# Designing a minibinder against PadR

The target is PadR, a PadR family transcriptional regulator from Micrococcaceae.

Target sequence: MSDQREKIATNIRKGVLEYCVLASLASGDKYGLELAEALTARKLTAGEGSLYPLLARMKATGLVETYWEEGASGRKRKYYTITEHGHLMVGEFRGVWEAISMQVTDLLGEQHGIDS

Starting binder sequence: SEEELEEDFRILFRLFDAALDRVFERAERAKRRGENARAVVEEGVRLVFNVFDEAFSALLARYGGEESARFIRAARDVLFEDLRELKEVLLKRF

A model of the two together, with the target as the first chain:
């Protein structure tokens, strides 16, 4: 992948990462590293560097809550869970993303259709 | 570079997670043996703090830009808040 293409993708990912985090948590609570692995596997983030400060902000704004899980093995992890407000934001994002994606695609198609 | 900083954070966060697991495991072992588990928690948390405080200082020295420094300090604050919270959880348990 060219350096230019990866730079473009990184900027786009930064703009949507918060909602990707919420969508991932909508499928089940996750601790920070588990969440980072899930998003990296989907190529939605390049790493954990900005994820933890983002999670702190999301907690502060009421999009997620946290708890410490004590399992049978006794391992302790800080889990993130999506709130009702977080669910509303995923719903809003879905509509916005569909609209913006269509608008960009239409614009790009105009330039492609001009080139015969 | 931003990519280098992201990779350094990736390594650091994984090491921090492993260090927290070790504190918990040592405290559980102490409890099973009838030893002072609370003292193990206090010592383990202090050690993790000291090691990672030095690690974040090294990152600040390596990445000199104001934007990078702000980012590094934010990550440090998150990790140390997690460490503080875990200490309280473990002390209630033991």
């Amino acid at each position: 992948m060219s350096d230019q293409r990866e730079k473009i993708a990184t900027n786009i990912r930064k703009g949507v990462l918060e909602y990707c985090v919420l969508a991932s948590l909508a499928s089940g609570d996750k601790y920070g590293l588990e969440l980072a692995e899930a998003l990296t596997a989907r190529k939605l983030t390049a790493g954990e560097g900005s994820l933890y400060p983002l999670l702190a902000r999301m907690k502060a704004t009421g999009l997620v809550e946290t708890y410490w899980e004590e399992g049978a093995s006794g391992r302790k992890r800080k889990y993130y869970t999506i709130t009702e407000h977080g669910h509303l934001m995923v719903g809003e994002f879905r509509g916005v993303w569909e609209a913006i994606s269509m608008q960009v695609t239409d614009l790009l198609g105009e330039q492609h259709g001009i080139d015969s | 570079s931003e990519e280098e900083l992201e990779e350094d954070f990736r390594i650091l966060f994984r090491l921090f997670d492993a260090a927290l697991d070790r504190v918990f495991e040592r405290a559980e072992r102490a409890k099973r043996r009838g030893e002072n588990a609370r003292a193990v928690v206090e010592e383990g948390v202090r050690l993790v703090f000291n090691v990672f405080d030095e690690a974040f200082s090294a990152l600040l020295a390596r990445y000199g830009g104001e934007e990078s420094a702000r980012f590094i300090r934010a990550a440090r604050d998150v990790l140390f808040e997690d460490l503080r919270e875990l200490k309280e959880v473990l002390l209630k348990r033991f």

All structures here are computer models, and every effect on binding is predicted from them rather than measured.

## Polar and aromatic contacts along the binder's helices

The first candidate is D17S+E85R. In the binder's first helix, D17 forms a salt bridge with target R77. In its third helix, E85 lies against target W68, hydrogen-bonds to it and pairs with target K78. The variant is predicted to bind much less strongly, and it cannot be placed reliably on the target. Removing one acid and turning another into a base probably suits this positively charged surface poorly, though the two effects cannot be separated. The starting sequence remains the working design.

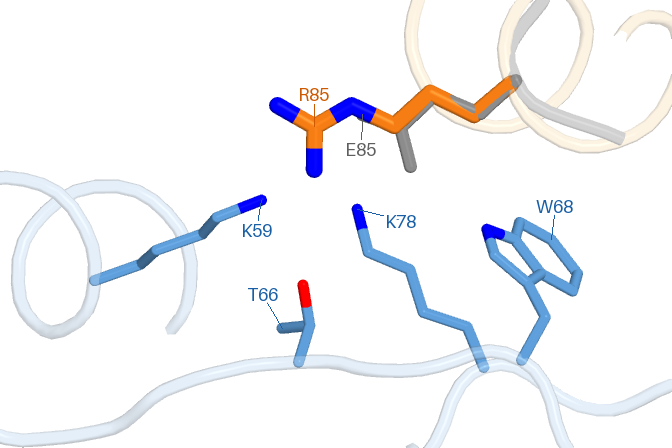
E85R, laid onto the earlier design's pose near target W68 and K78, with the old side chain gray, the new one orange and target residues blue. Only one of the repeated predictions is pictured each time, with dashes for its possible hydrogen bonds; the text counts only contacts that most of the models share.

Next comes E2L+E6G. Binder E2 pairs with target K14, while binder E6 touches target G49 and hydrogen-bonds to its backbone. In the prediction, the pair seems binding-neutral. L2 finds no lasting partner, and G6 only grazes target G47 and E48. Binder L20 gains contact with target R75, while binder R14 loses its salt bridge to target E48. Either these glutamates matter little at this stage or other shifts compensate. Neither change is kept.

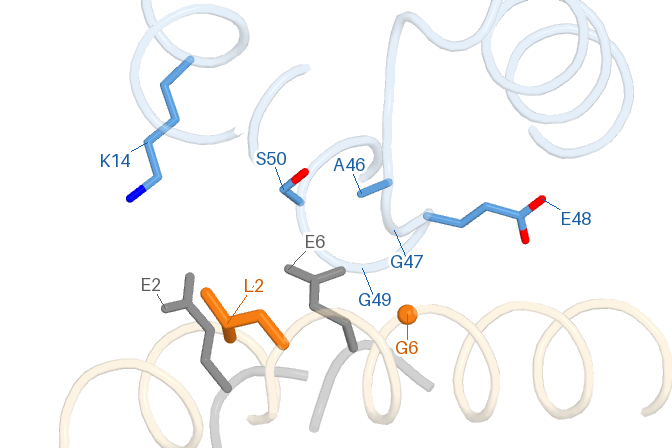
E6G and E2L, with target K14 and the stretch from A46 to S50.

E85R+R93L alters the third helix twice. Binder E85 engages target W68 and K78, and binder R93 pairs with target E70 but also sits near the like-charged target K76. The predicted association deteriorates, and the model yields no dependable binding arrangement. Both candidates carrying E85R have now fared poorly, which suggests that a positive charge beside target K78 is unwelcome, although neither tests it alone.

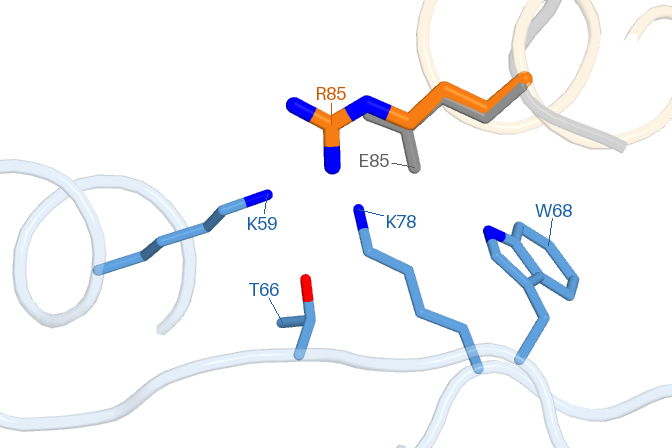
E85R, laid onto the earlier design's pose, with target K59, T66, W68 and K78.

In F13E+D82E, binder F13 starts against target E48, G49 and Y52, and binder D82 touches target W68 and pairs with K78. The changes appear to impair predicted binding, leaving the binder's position uncertain. D82E merely lengthens an acid, whereas F13E trades an aromatic ring for a negative charge beside target E48. The latter is the likelier cause, and the working design keeps both original residues.

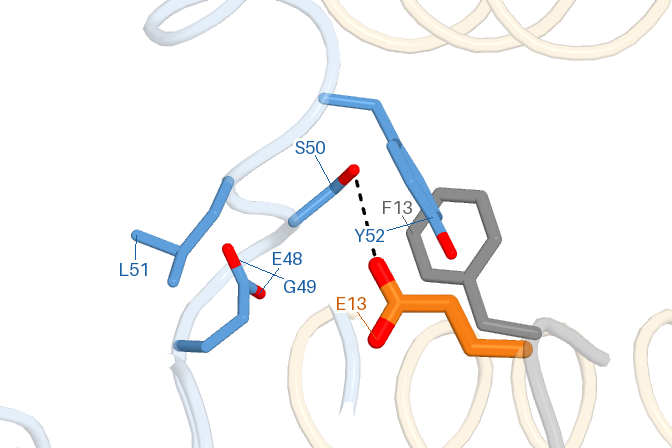
F13E, with target E48, G49 and Y52.

## The surface around target G49 and P53

F71M changes a residue in the binder's third helix that has no consistent contact with the target. With this change, the binder is expected to bind much more strongly. M71 only brushes target G49, and binder F13 loses its contact with that glycine, so the contacts do little to explain the size of the gain. A slimmer side chain may let the helix settle more comfortably. F71M enters the working design.

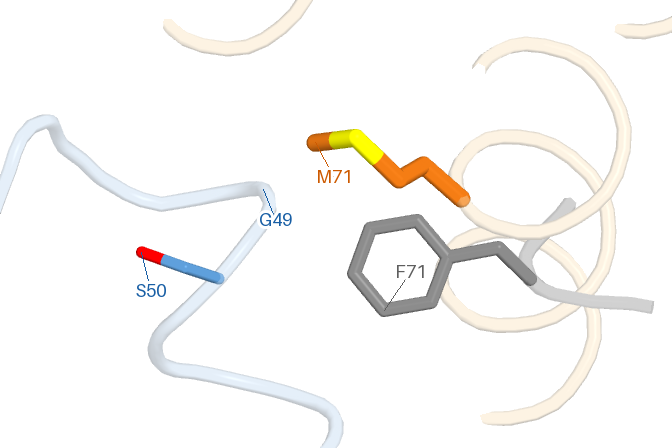
F71M, with target G49 and S50.

A75I+V78I enlarges two residues on the same helix. Binder A75 just reaches target P53, and binder V78 rests on target Y52. The variant is predicted to bind more avidly than the working design. Both isoleucines now meet target P53, I78 retains Y52, and binder F13 gains target L33, although binder A74 leaves P53. Extra nonpolar surface probably covers the proline and tyrosine rings more fully. Both changes are carried forward.

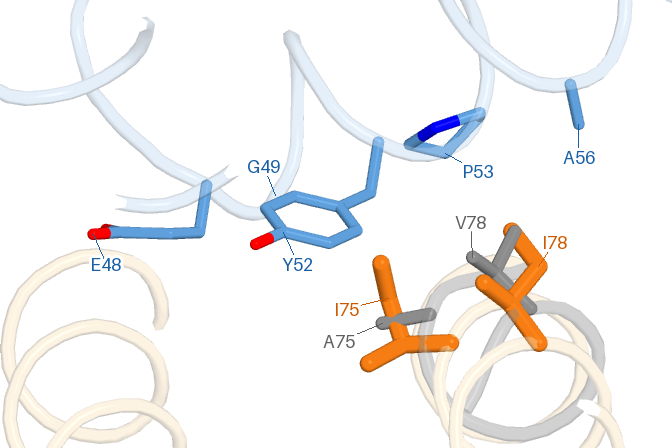
V78I and A75I, with target G49, Y52, P53 and A56.

I75W+I78F puts aromatic rings at those same positions, where binder I75 touches target P53 and binder I78 spans Y52 and P53. This variant is predicted to bind far less strongly. W75 keeps P53 and adds a hydrogen bond to the target's G49 backbone, but F78 retains only Y52. Farther away, binder E6 loses target A46 and binder F24 loses target K76. The rings may be too bulky, shifting the binder as a whole. The isoleucines stay.

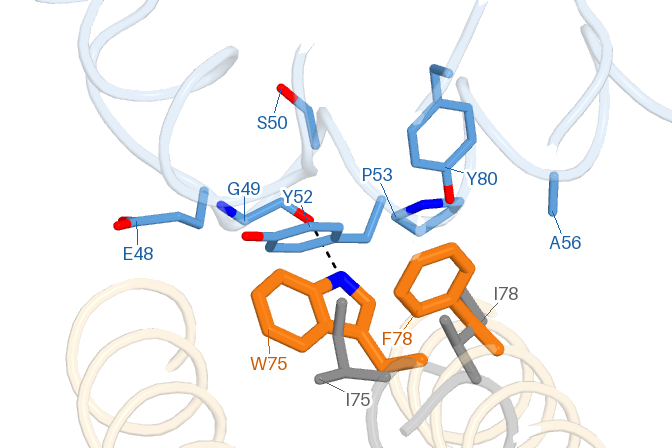
I75W and I78F, with target G49, Y52, P53 and A56.

## The target's strands and the stretch from A46 to P53

L86R replaces a leucine in the binder's third helix that nestles against target W68 and K76. By prediction, it hurts binding badly. R86 still meets W68 but loses K76, and binder F24 and F13 lose target K76 and L33, respectively. Because this change stands alone, the cost belongs to position 86. A positive charge is probably a poor substitute for a compact hydrophobic group between a tryptophan and a lysine. L86 is retained.

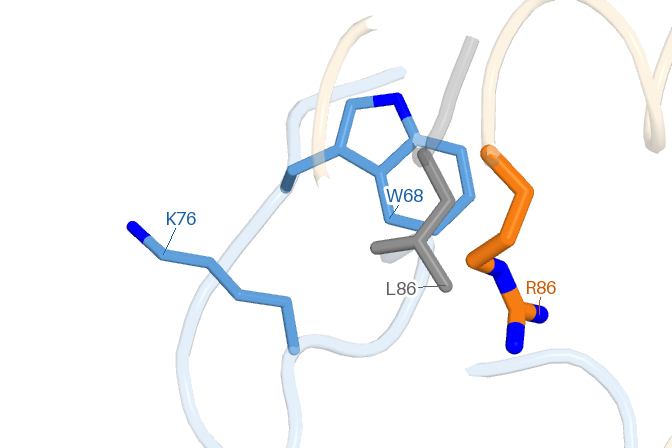
L86R, with target W68 and K76.

The next candidate is E6H+E85I. In the working design, binder E6 lies along target A46, G47 and G49, near the acidic E48, and hydrogen-bonds to the G49 and S50 backbone and the S50 side chain. Binder E85 still holds target W68 and K78. The computed association deteriorates sharply. H6 touches only A46, and I85 keeps only nonpolar contact with W68. The loss of polar bonds at both sites is a plausible cause, and both glutamates stay.

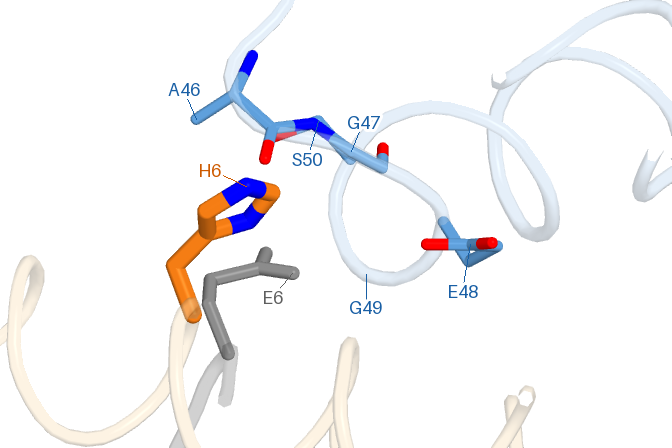
E6H, with target residues A46 through S50.

D21L+I75L changes binder D21, which pairs with target R75 and R77, and binder I75, which sits on target P53. The pair appears to impair predicted binding severely. L21 rests against R75 but cannot form salt bridges, and L75 leaves P53 and merely skims target Y52. Lost charge pairing and a poorer fit at the proline could both contribute. Neither change is adopted.

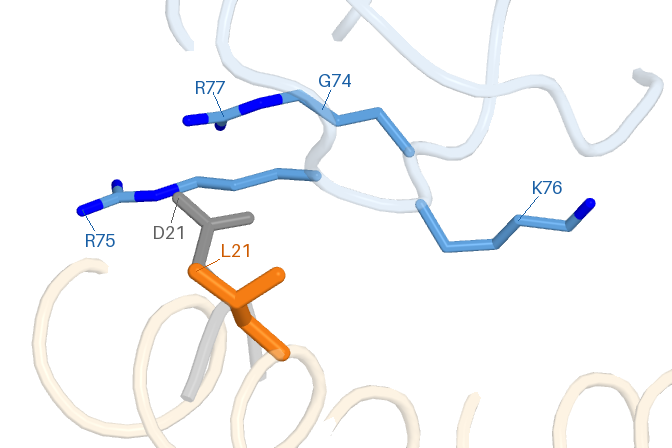
D21L, with target G74, R75, K76 and R77.

M71Y+I75L again places leucine at binder position 75, over target P53, and also replaces binder M71, which now rests on target G49. So changed, the binder is expected to bind less strongly. Y71 hydrogen-bonds to the backbone of target G49 and S50, and L75 keeps P53, but binder F13, F24 and D82 lose target L33, K76 and W68, respectively. Like the original phenylalanine, tyrosine may be too bulky here, though the leucine could equally be responsible. The working design stands.

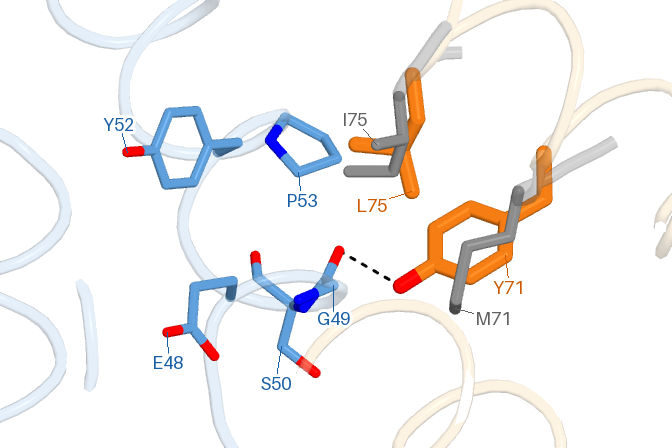
I75L and M71Y, with target G49, S50, Y52 and P53.

E6I+R93L replaces binder E6, with its hydrogen bonds to target G49 and S50, and binder R93, which now only sits near the like-charged target K76. The variant is predicted to bind less avidly than the working design and is set aside. I6 touches only target A46, and L93 scarcely reaches K76. Relief from repulsion may not repay the lost hydrogen bonds. Since E6G was tolerated earlier, however, E6 may matter only in the newer background, or larger replacements may fit badly.

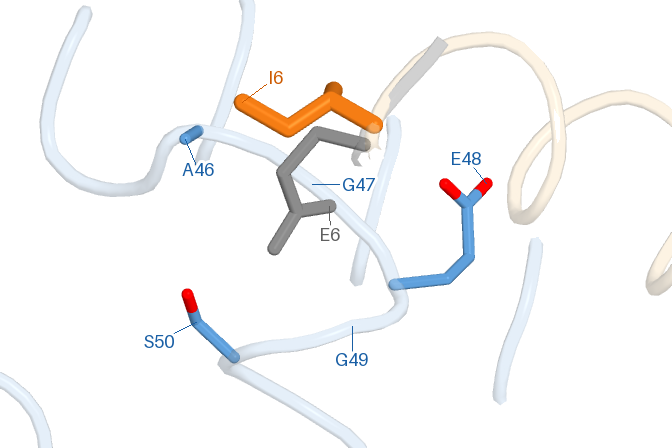
E6I, with target A46, G47, E48, G49 and S50.

D17Y+F24D+D82L changes three binder residues. D17 touches target L33 and pairs with R77, F24 covers target G74, R75 and K76, and D82 meets target W68 and K78. The variant is predicted to bind much less strongly, and no trustworthy complex emerges. Removing acids that face the target's basic strands is a likely reason, but no single change can be blamed. None is kept.

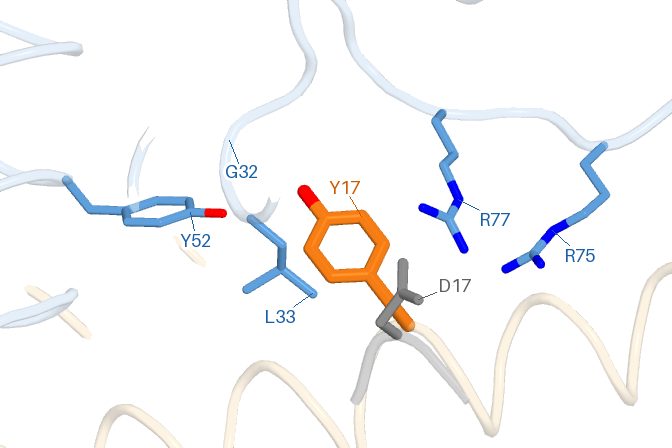
D17Y, laid onto the earlier design's pose, with target L33, Y52, R75 and R77.

## The contacts near target R75, K76 and W68

In E25D+M71H+R93D, binder E25 has no regular target partner, M71 rests on target G49, and R93 lies near target K76. In the prediction, the combination helps binding. D25 still makes no lasting contact. H71 keeps G49 and hydrogen-bonds to its backbone, and D93 turns repulsion from K76 into a salt bridge. The charge reversal and histidine's smaller polar ring are both plausible contributors, though neither is isolated. All three changes join the working design.

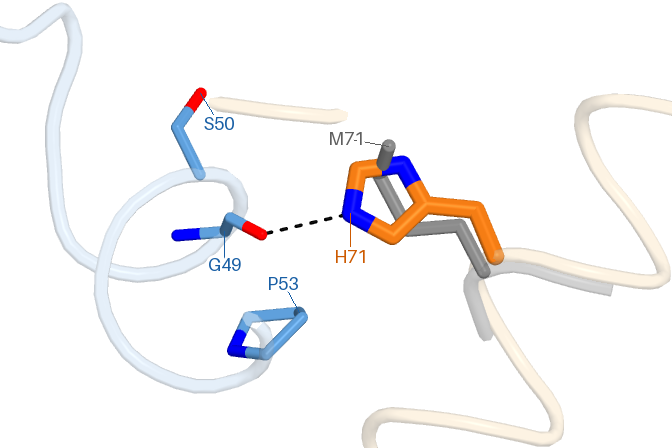
M71H, with target G49, S50 and P53.

L20M changes a residue in the binder's first helix that lightly touches target R75. The predicted association holds. M20 makes the same glancing contact, suggesting that either flexible, nonpolar side chain serves here. The working design keeps leucine.

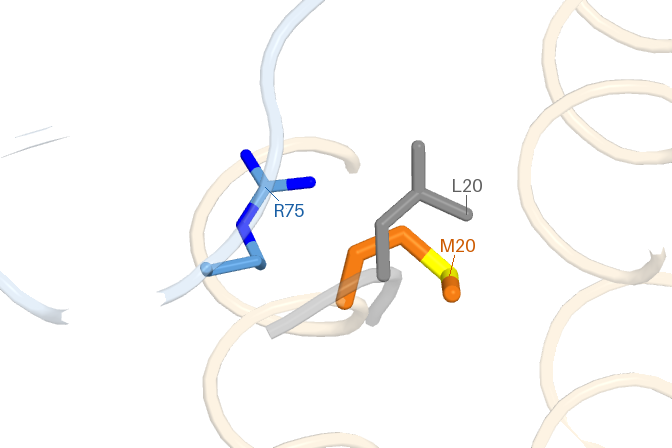
L20M, with target R75.

F24N+L90W replaces binder F24, which lies against target G74 and R75, and binder L90, which grazes target K76. The pair appears to improve predicted binding. N24 and W90 both rest against R75, while binder R14 loses its salt bridge to target E48. Tryptophan offers a broad face that suits arginine, and the smaller residue at 24 may leave room for it. Both changes are carried forward, with the credit undivided.

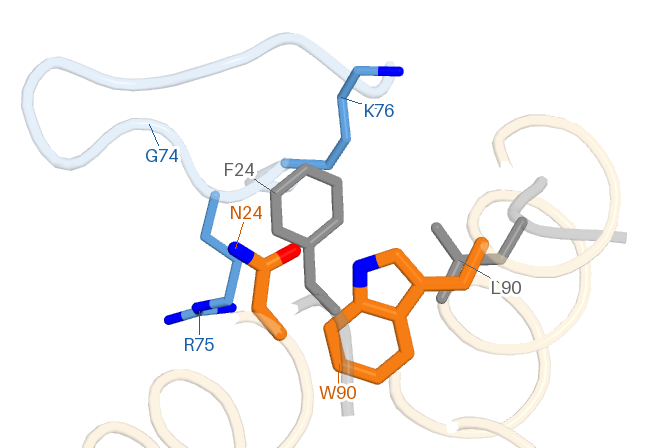
F24N and L90W, with target G74, R75 and K76.

L79R+L86R changes two leucines of the binder's third helix: L79 just reaches target Y52, and L86 sits against target W68. With these changes, the binder is expected to bind far less strongly. R79 meets Y52 and R86 touches W68 and target K76, but binder D17 loses target L33 and its salt bridges to R75 and R77. As with L86R alone, added positive charge probably suits the basic strands poorly. Both leucines stay.

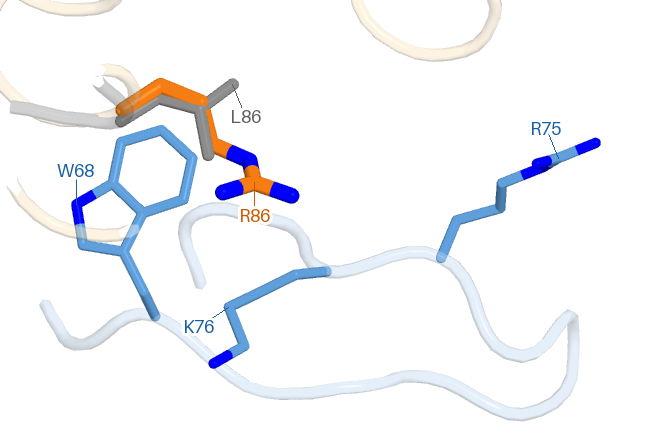
L86R, with target W68, R75 and K76.

L20I+E85A alters binder L20, now resting on target R75, and binder E85, still bonded to target W68 and K78. The variant is predicted to bind much less avidly than the working design. I20 loses its contact, and A85 only brushes W68, with no hydrogen bond or salt bridge. Every candidate replacing E85 has fared worse, which points to that glutamate, although each carried another change. Neither change is kept.

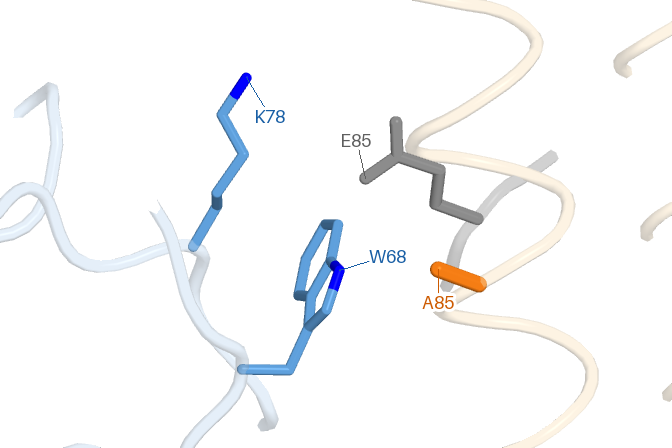
E85A, with target W68 and K78.

## The final design

The best design carries F24N+E25D+F71H+A75I+V78I+L90W+R93D. It is predicted to bind far better than the starting binder, and its interface is modelled with confidence.

Final binder sequence: SEEELEEDFRILFRLFDAALDRVNDRAERAKRRGENARAVVEEGVRLVFNVFDEAFSALLARYGGEESARHIRAIRDILFEDLRELKEVWLKDF

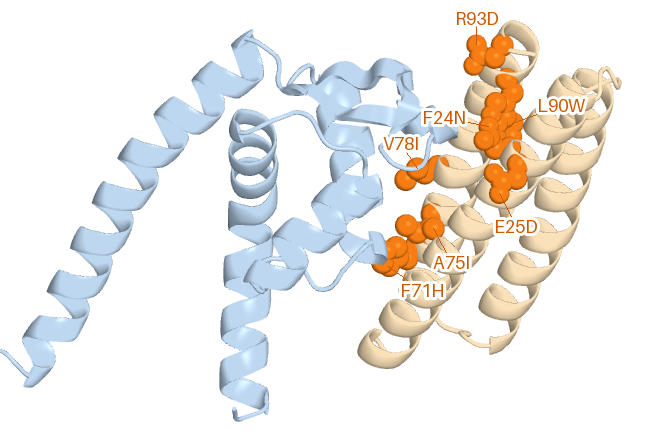
The whole final complex, with the target pale blue, the binder pale orange and side chains that differ from the start as orange spheres.

## What this target wants from a binder

The predictions favor acids facing the target's basic strands: binder D17 and D21 near R75 and R77, D82 and E85 near K78, and D93 near K76. Binder E85 also hydrogen-bonds to target W68, which is flanked by the nonpolar binder residues L86 and V89. Around target R75, binder W90 and N24 are favored as a pair, with leucine or methionine at position 20.

On the target's helical surface, the predictions favor binder F13 against L33, E48 and Y52, and isoleucines at binder positions 75 and 78 over P53 and its neighbors. Beside target G49, binder position 71 does best with methionine or histidine, and binder E6 supplies hydrogen bonds to the exposed backbone.

They argue most directly against arginine at binder position 86. Combined changes also warn against removing the acids that face the strands, placing an acid at 13, or putting large rings at 75 and 78. A new hydrogen bond is not enough in itself, since candidates that gain one can still be predicted to bind less well when contacts elsewhere are lost.